Engineer: The target is a DUF4259 domain-containing protein from Actinomycetes: MSTEAAALALQHRALLWSIGEIRATDVVTSACDALVAGLDSPALRTLAACTRAEADNDILELLPPALNELGLEPFYPGIAGKEAEARALAAWMLADELTPRELAFRIHRRFGHELPLAERLAELDDEYDMLEYGDGAAAQVDADVLAEALRLAQHPRVTPEPTDPLTCSTRVDSSCLE

The starting design is a 67-residue minibinder: SPASTKYLAEFIEFLNDFGPSSETKHAGIQSFVRSLDKLDKAGASEADIKAAFEKAVADVKETVANQ

The two are predicted to dock like this:
Amino acid sequence: MSTEAAALALQHRALLWSIGEIRATDVVTSACDALVAGLDSPALRTLAACTRAEADNDILELLPPALNELGLEPFYPGIAGKEAEARALAAWMLADELTPRELAFRIHRRFGHELPLAERLAELDDEYDMLEYGDGAAAQVDADVLAEALRLAQHPRVTPEPTDPLTCSTRVDSSCLE
Amino acid sequence: SPASTKYLAEFIEFLNDFGPSSETKHAGIQSFVRSLDKLDKAGASEADIKAAFEKAVADVKETVANQ
């Protein structure tokens, strides 16, 4: 795994942890993988060295410095943070870690109908419930969820026009974001 | 420290070359990085850090041999 891919994987796992979808030990495993890929920093080492108990107790304090030393943002305040969480869930489904129905359910449970970016996914959870009335097929609802997840994944970074300190400098150069 | 950075890189190179399971790699990294943290905080010499590296390598080899 490249250092670039390992850094993005750690950031993705950090988001999943922050929204309650994975355990702190799963983030520690990603930190170990980042070291194996050739990333190294004092905070990354501390994170990678956590036991299960230390991870559960300390990850909130350890994770931001580790991501910062790697040049990665752990979250965004306000609506941008909620959008990053929705994109992380969509990416998790696209990696076959969630089913389409599970994605729609978690989006609806997490955000209700209050996050415009994810509104269609919340509506699709309601459509799954309507399948008991014989209206349409689960395969069509699955396809609609997949289309929405793909839309979310096309812009995994913040969509506003900020001068954010972007993290991986080589990835930023190749992305031509602005 | 510079010594701990050097020997962590060498340990990772060993793990990738020796090729143990992912579980064994992760356990080895966690154990060695904890040792490095303790040694750095204690102000340990490069010789002490090298000895910890050699022990970490031996422990991985022993773990695989006891499979």

Where does it sit?

Analyst: On a mostly helical patch that includes target Cys32, Leu35, Val36 and Ala49, along with the charged Asp33 and Arg45. The binder meets it with its first two helices. All structures and outcomes here are computed predictions, untested by experiment. Each step makes substitutions in the best binder so far, the template.

Engineer: Should Leu8→Ala with Asn16→Tyr be considered a downgrade from the template?

Analyst: Yes, a large predicted downgrade. In the template's first helix, Leu8 rests against target Arg45, and Asn16 grazes target Val36. The variant has no reliable placement, so its contacts are unknown. Alanine may leave a gap, or tyrosine may crowd the edge.

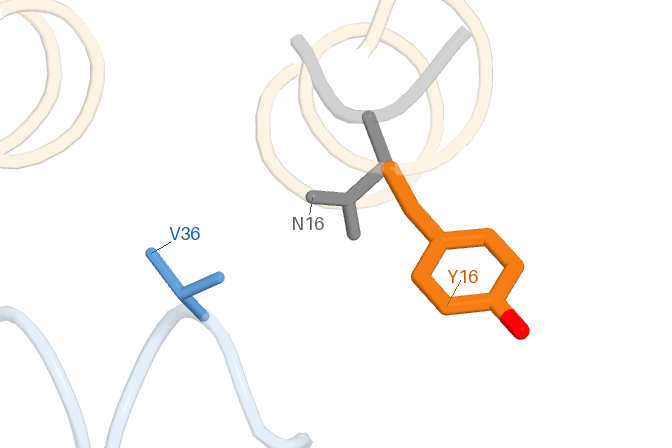
Binder Asn16→Tyr beside target Val36, with the old side chain gray, the new one orange and the target blue. The close-ups each come from a single predicted structure, whose polar contacts are dashed; the description keeps to bonds found in a majority of the models.

Engineer: Where does Leu8→Lys with Arg34→Leu belong: stronger binder, weaker binder or no change?

Analyst: Much weaker, by prediction. Binder Arg34, in the second helix, lies against target Ala49, hydrogen-bonds to its backbone and forms a salt bridge with target Glu54. A leucine side chain can make neither polar link, and lysine may repel target Arg45. No dependable pose emerges to test either idea.

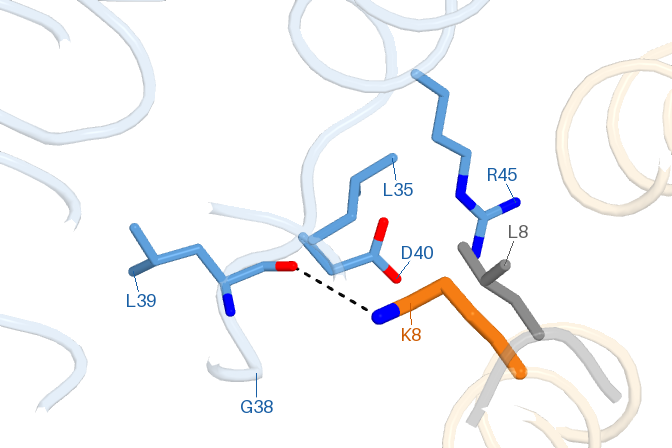
Binder Leu8→Lys with target Leu35, Asp40 and Arg45.

Engineer: Which direction does binding move with Leu8→Ile and Arg34→Ser?

Analyst: Downward in the prediction, though less steeply, and the pose is uncertain. Isoleucine keeps position 8 hydrophobic but changes its shape, while serine is probably too short to reach arginine's partners.

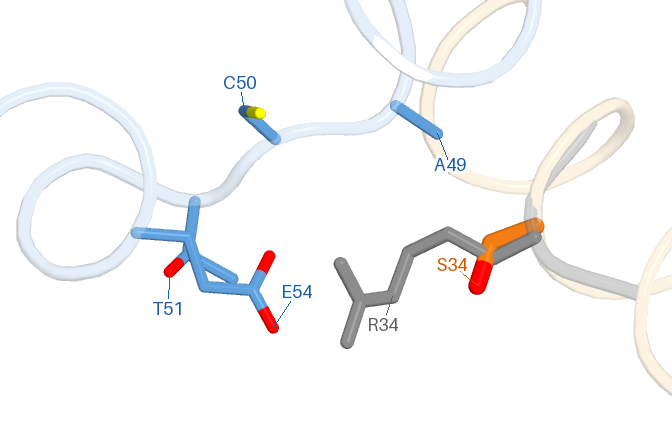
Binder Arg34→Ser with target Ala49, Cys50, Thr51 and Glu54.

Engineer: Does Asn16→Ser with Ile29→Val favour binding or disfavour it?

Analyst: Neither, the prediction suggests, so the template stays. Binder Ser16 loses asparagine's faint touch on target Val36. In the second helix, Val29 settles against target Leu35 and Val36, which isoleucine only brushes, but binder Ile12 loses target Leu35. The gains and losses may cancel.

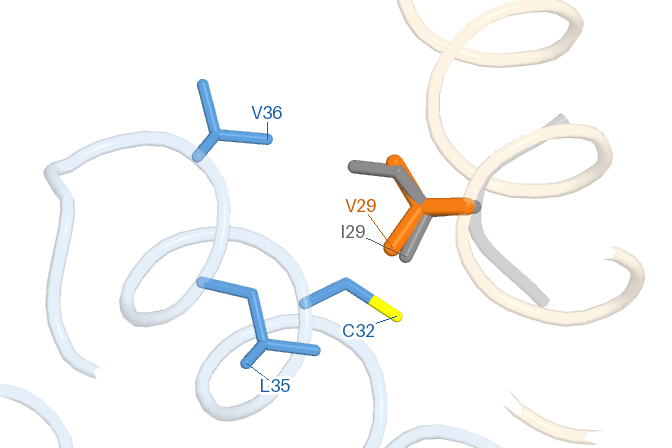
Binder Ile29→Val with target Cys32, Leu35 and Val36.

Engineer: Tell me whether Val33→Asp with Arg34→Asn affects binding.

Analyst: It seems to: predicted binding weakens sharply, leaving no trustworthy pose. Binder Val33 normally nestles against target Arg45 and Ala49. Burying aspartate there could be costly even beside a positive charge, and asparagine lacks the reach and charge of binder Arg34.

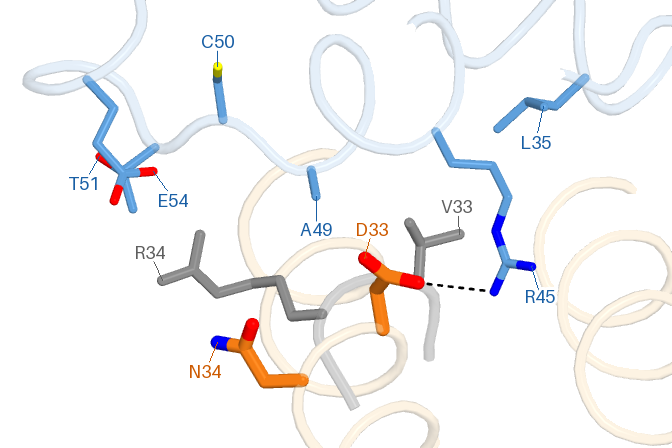
Binder Val33→Asp and Arg34→Asn with target Arg45, Ala49 and Glu54.

Engineer: How does Leu8→Glu with Arg34→Phe stack up against the template?

Analyst: Far behind on predicted binding, with its placement unresolved. Glutamate could in principle pair with target Arg45, but it gives up leucine's hydrophobic surface, and phenylalanine cannot replace arginine's hydrogen bonds. Either could be responsible.

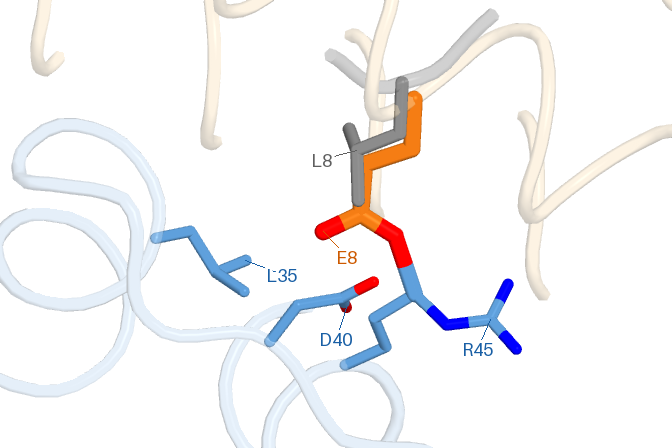
Binder Leu8→Glu with target Leu35, Asp40 and Arg45.

Engineer: Is Ile12→Met with His26→Ser a downgrade?

Analyst: Yes, a predicted downgrade. In the template, Ile12 on the first helix covers target Leu35 and Val36. His26 on the second meets target Thr29 and Cys32 and hydrogen-bonds to target Asp33. The new contacts are uncertain, but serine probably falls short of those partners, and flexible methionine may fit less snugly.

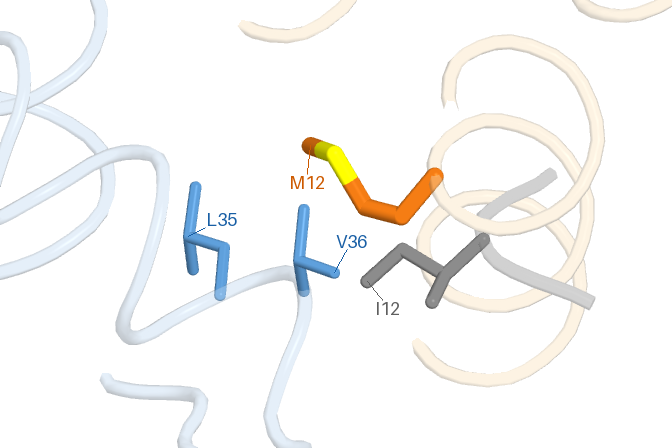
Binder Ile12→Met with target Leu35 and Val36.

Engineer: Sort Thr5→Lys with Gln30→Glu: stronger, weaker or unchanged?

Analyst: Predicted to be far weaker, with no settled pose. Binder Thr5 hydrogen-bonds to target Arg45, which lysine might repel. Binder Gln30 lies on target Cys32 and hydrogen-bonds to the backbone of target Ala48. Glutamate has a similar shape, but its charged side chain cannot donate a hydrogen bond.

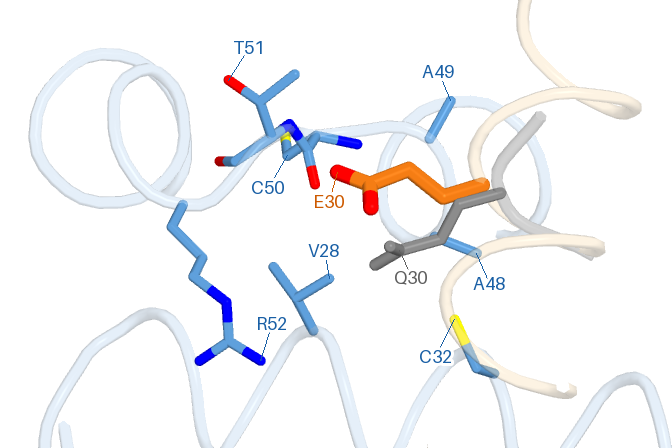
Binder Gln30→Glu with target Cys32, Ala48 and Cys50.

Engineer: Which way does binding go with Ser4→Arg and Leu8→Arg?

Analyst: Steeply downward, as modelled. Binder Ser4 hydrogen-bonds to target Arg45, the same residue that binder Leu8 leans on. The variant cannot be placed reliably, but bulky positive side chains around that arginine plausibly bring both crowding and repulsion.

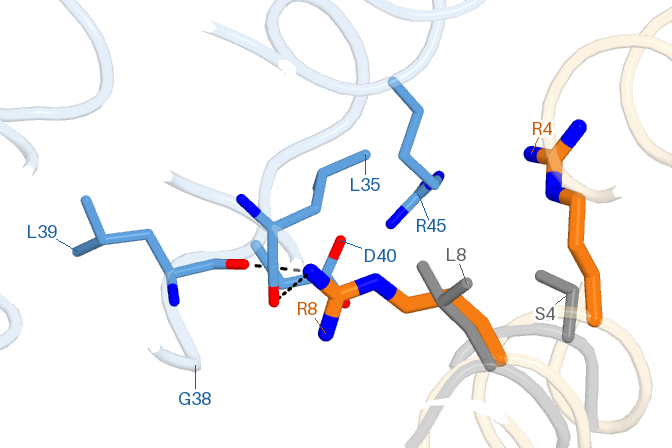
Binder Ser4→Arg and Leu8→Arg with target Leu35, Asp40 and Arg45.

Engineer: Is binding favoured or disfavoured by Thr5→Trp with Arg34→Leu?

Analyst: Strongly disfavoured in the prediction, with no clear binding arrangement. The pair removes the groups that hydrogen-bond to target Arg45 and Ala49, which may loosen both binder helices at once.

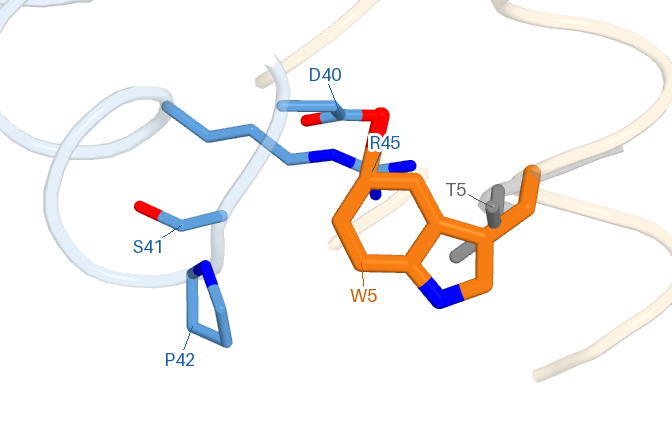
Binder Thr5→Trp with target Asp40, Ser41, Pro42 and Arg45.

Engineer: Does Ile12→Leu with Val33→Tyr affect binding?

Analyst: It appears to: computed binding weakens greatly. Leucine is a modest change of shape over target Leu35 and Val36, whereas tyrosine puts a large ring where valine fits against target Arg45 and Ala49. Crowding is plausible, but the pose is unreliable and neither substitution is isolated.

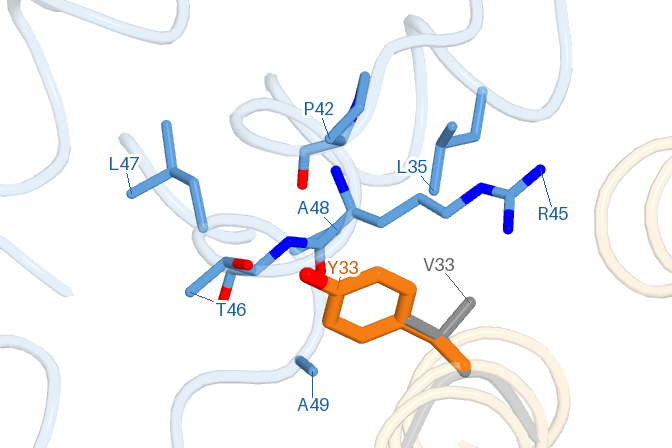
Binder Val33→Tyr, laid onto the template's pose, with target Leu35, Arg45 and Ala49.

Engineer: How does Lys25→Glu with Ile29→Val compare with the template?

Analyst: Far ahead on predicted binding, and it becomes the template. Binder Lys25, in the second helix, has no lasting target contact, whereas Glu25 lies against target Val36. Binder Val29 rests on target Leu35, which isoleucine only skims. Valine also appears in the level step with Asn16→Ser, which hints that glutamate matters here, though the two may work together.

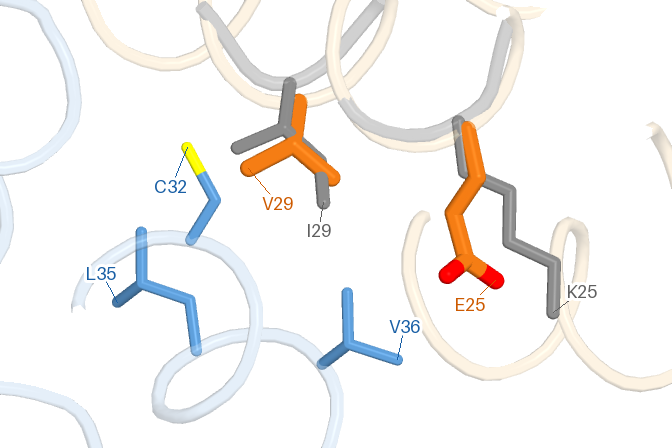
Binder Lys25→Glu and Ile29→Val with target Cys32, Leu35 and Val36.

Engineer: Should His26→Arg with Asp37→Ile count as a downgrade?

Analyst: No, a predicted upgrade, and both carry forward. Binder Arg26 keeps histidine's contacts with target Thr29 and Cys32 and turns the hydrogen bond with target Asp33 into a salt bridge. Further along that helix, Ile37 leans on target Arg45, where aspartate has no steady contact. Binder Val29 also gains target Val36. Charge pairing and added packing may both contribute.

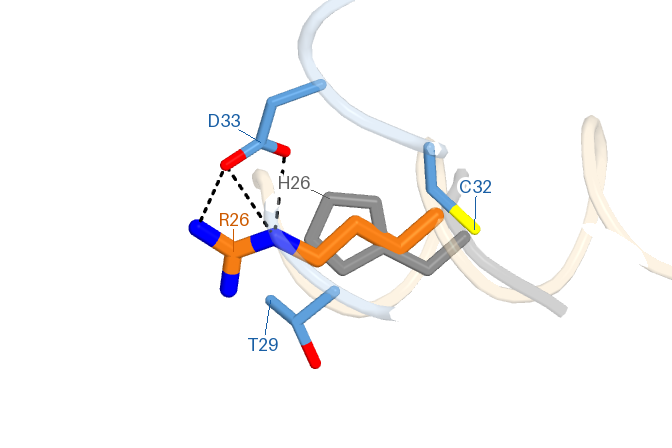
Binder His26→Arg with target Thr29, Cys32 and Asp33.

Engineer: Stronger, weaker or no change for Ile12→Phe with Val29→Ile?

Analyst: Much weaker, as predicted. Binder Phe12 adds target Leu35 to the contact with Val36, but Ile29 only grazes target Cys32 and Val36, where valine sits against both and Leu35. Binder Glu25 loses target Val36, binder Leu8 loses its contact with target Asp40, and binder Thr5 switches its hydrogen bond from target Arg45 to Asp40. Binder Arg34 does gain a salt bridge with target Glu54, but the larger side chains seem to disturb the overall fit.

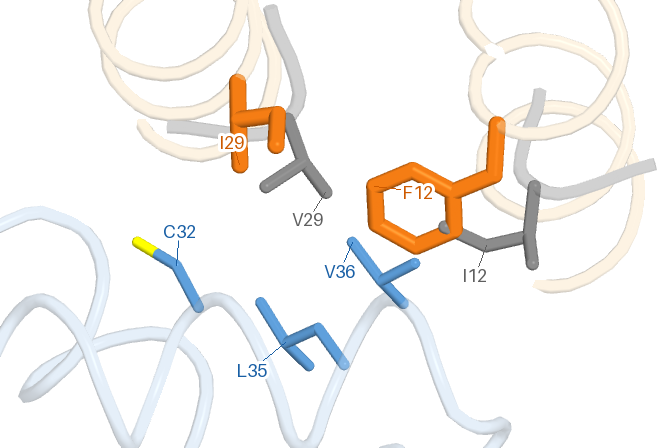
Binder Ile12→Phe and Val29→Ile with target Cys32, Leu35 and Val36.

Engineer: Where does binding move with Ile12→Trp and Arg26→Glu?

Analyst: Far downward in the prediction, with no credible pose. Glutamate replaces the salt-bridge partner of target Asp33 with a like charge, and tryptophan may be too bulky for isoleucine's place on target Val36.

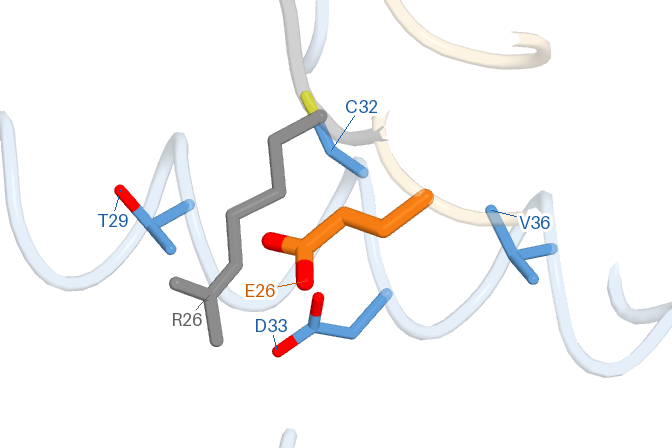
Binder Arg26→Glu with target Thr29, Cys32, Asp33 and Val36.

Engineer: Does Ile12→Thr with Ser22→Val favour binding or disfavour it?

Analyst: It favours predicted binding, and both join the template. Binder Thr12 rests on target Val36, as isoleucine does. Val22, in the binder's second helix, just brushes target Asp33, while serine has no stable contact. These small differences do not explain the gain.

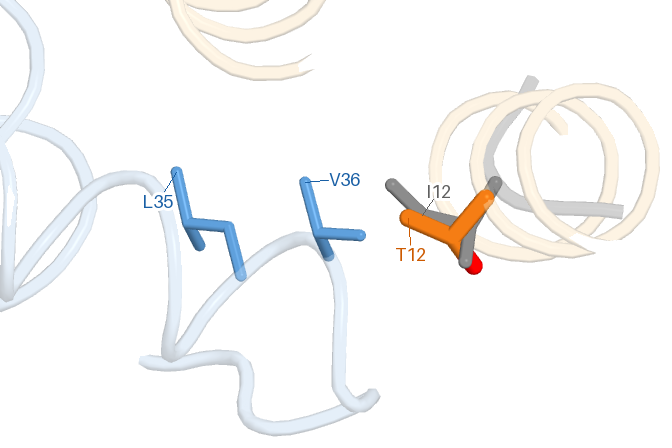
Binder Ile12→Thr with target Leu35 and Val36.

Engineer: Tell me whether Thr5→Trp with Val29→Phe changes binding.

Analyst: It seems to: modelled binding weakens greatly, and the placement becomes uncertain. Tryptophan removes the hydroxyl that bonds to target Arg45, and phenylalanine probably overfills valine's space against target Cys32, Leu35 and Val36.

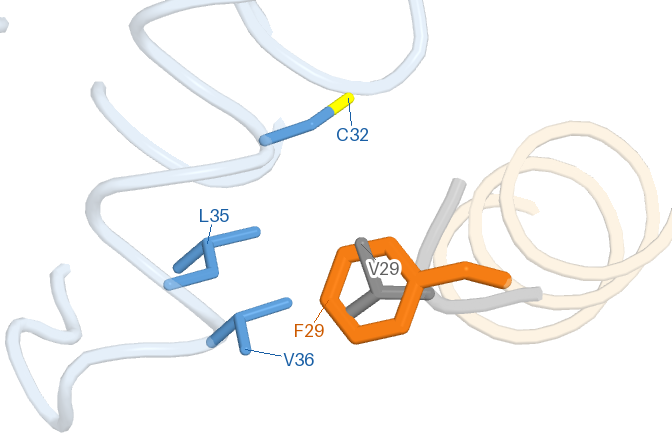
Binder Val29→Phe with target Cys32, Leu35 and Val36.

Engineer: Which design ranks best overall?

Analyst: The one carrying Ile12→Thr, Ser22→Val, Lys25→Glu, His26→Arg, Ile29→Val and Asp37→Ile. Its interface is confidently predicted, and it ranks far above the start: SPASTKYLAEFTEFLNDFGPSVETERAGVQSFVRSLIKLDKAGASEADIKAAFEKAVADVKETVANQ

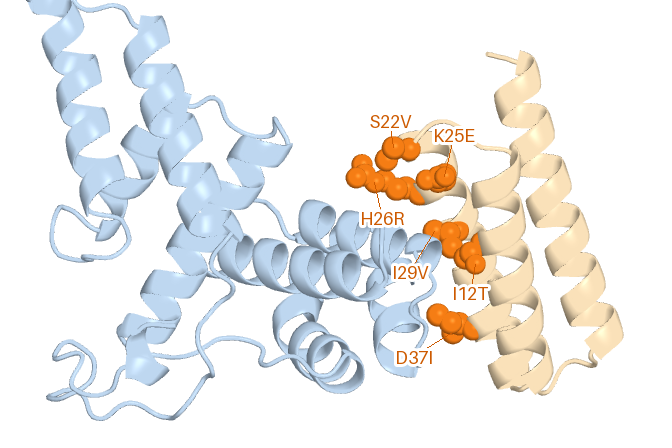
The whole final complex, with the target pale blue, the binder pale orange and the side chains that differ from the start as orange spheres.

Engineer: What does this target want from a binder?

Analyst: The predictions favour compact side chains over its hydrophobic centre. Binder Val29 covers target Cys32, Leu35 and Val36, binder Val33 meets target Leu35 and Arg45, and binder Thr12 and Glu25 both touch target Val36.

Around that centre, they favour matched polar partners: a positive Arg26 on the binder for target Asp33, and long hydrogen-bond donors, binder Gln30 and Arg34, for the target backbone from Ala48 to Cys50. Target Arg45 takes hydrogen bonds from the binder's small Ser4 and Thr5, packing from its Ile37 and a salt bridge from its Asp40. Binder Leu8 lies against the target's own Asp40.

They disfavour aromatic rings at binder positions 5, 12, 29 and 33, positive charges at 4, 5 and 8, acids at 26, 30 and 33, and replacing Leu8 or Arg34. Since every step pairs its substitutions, each preference for a single position remains an inference.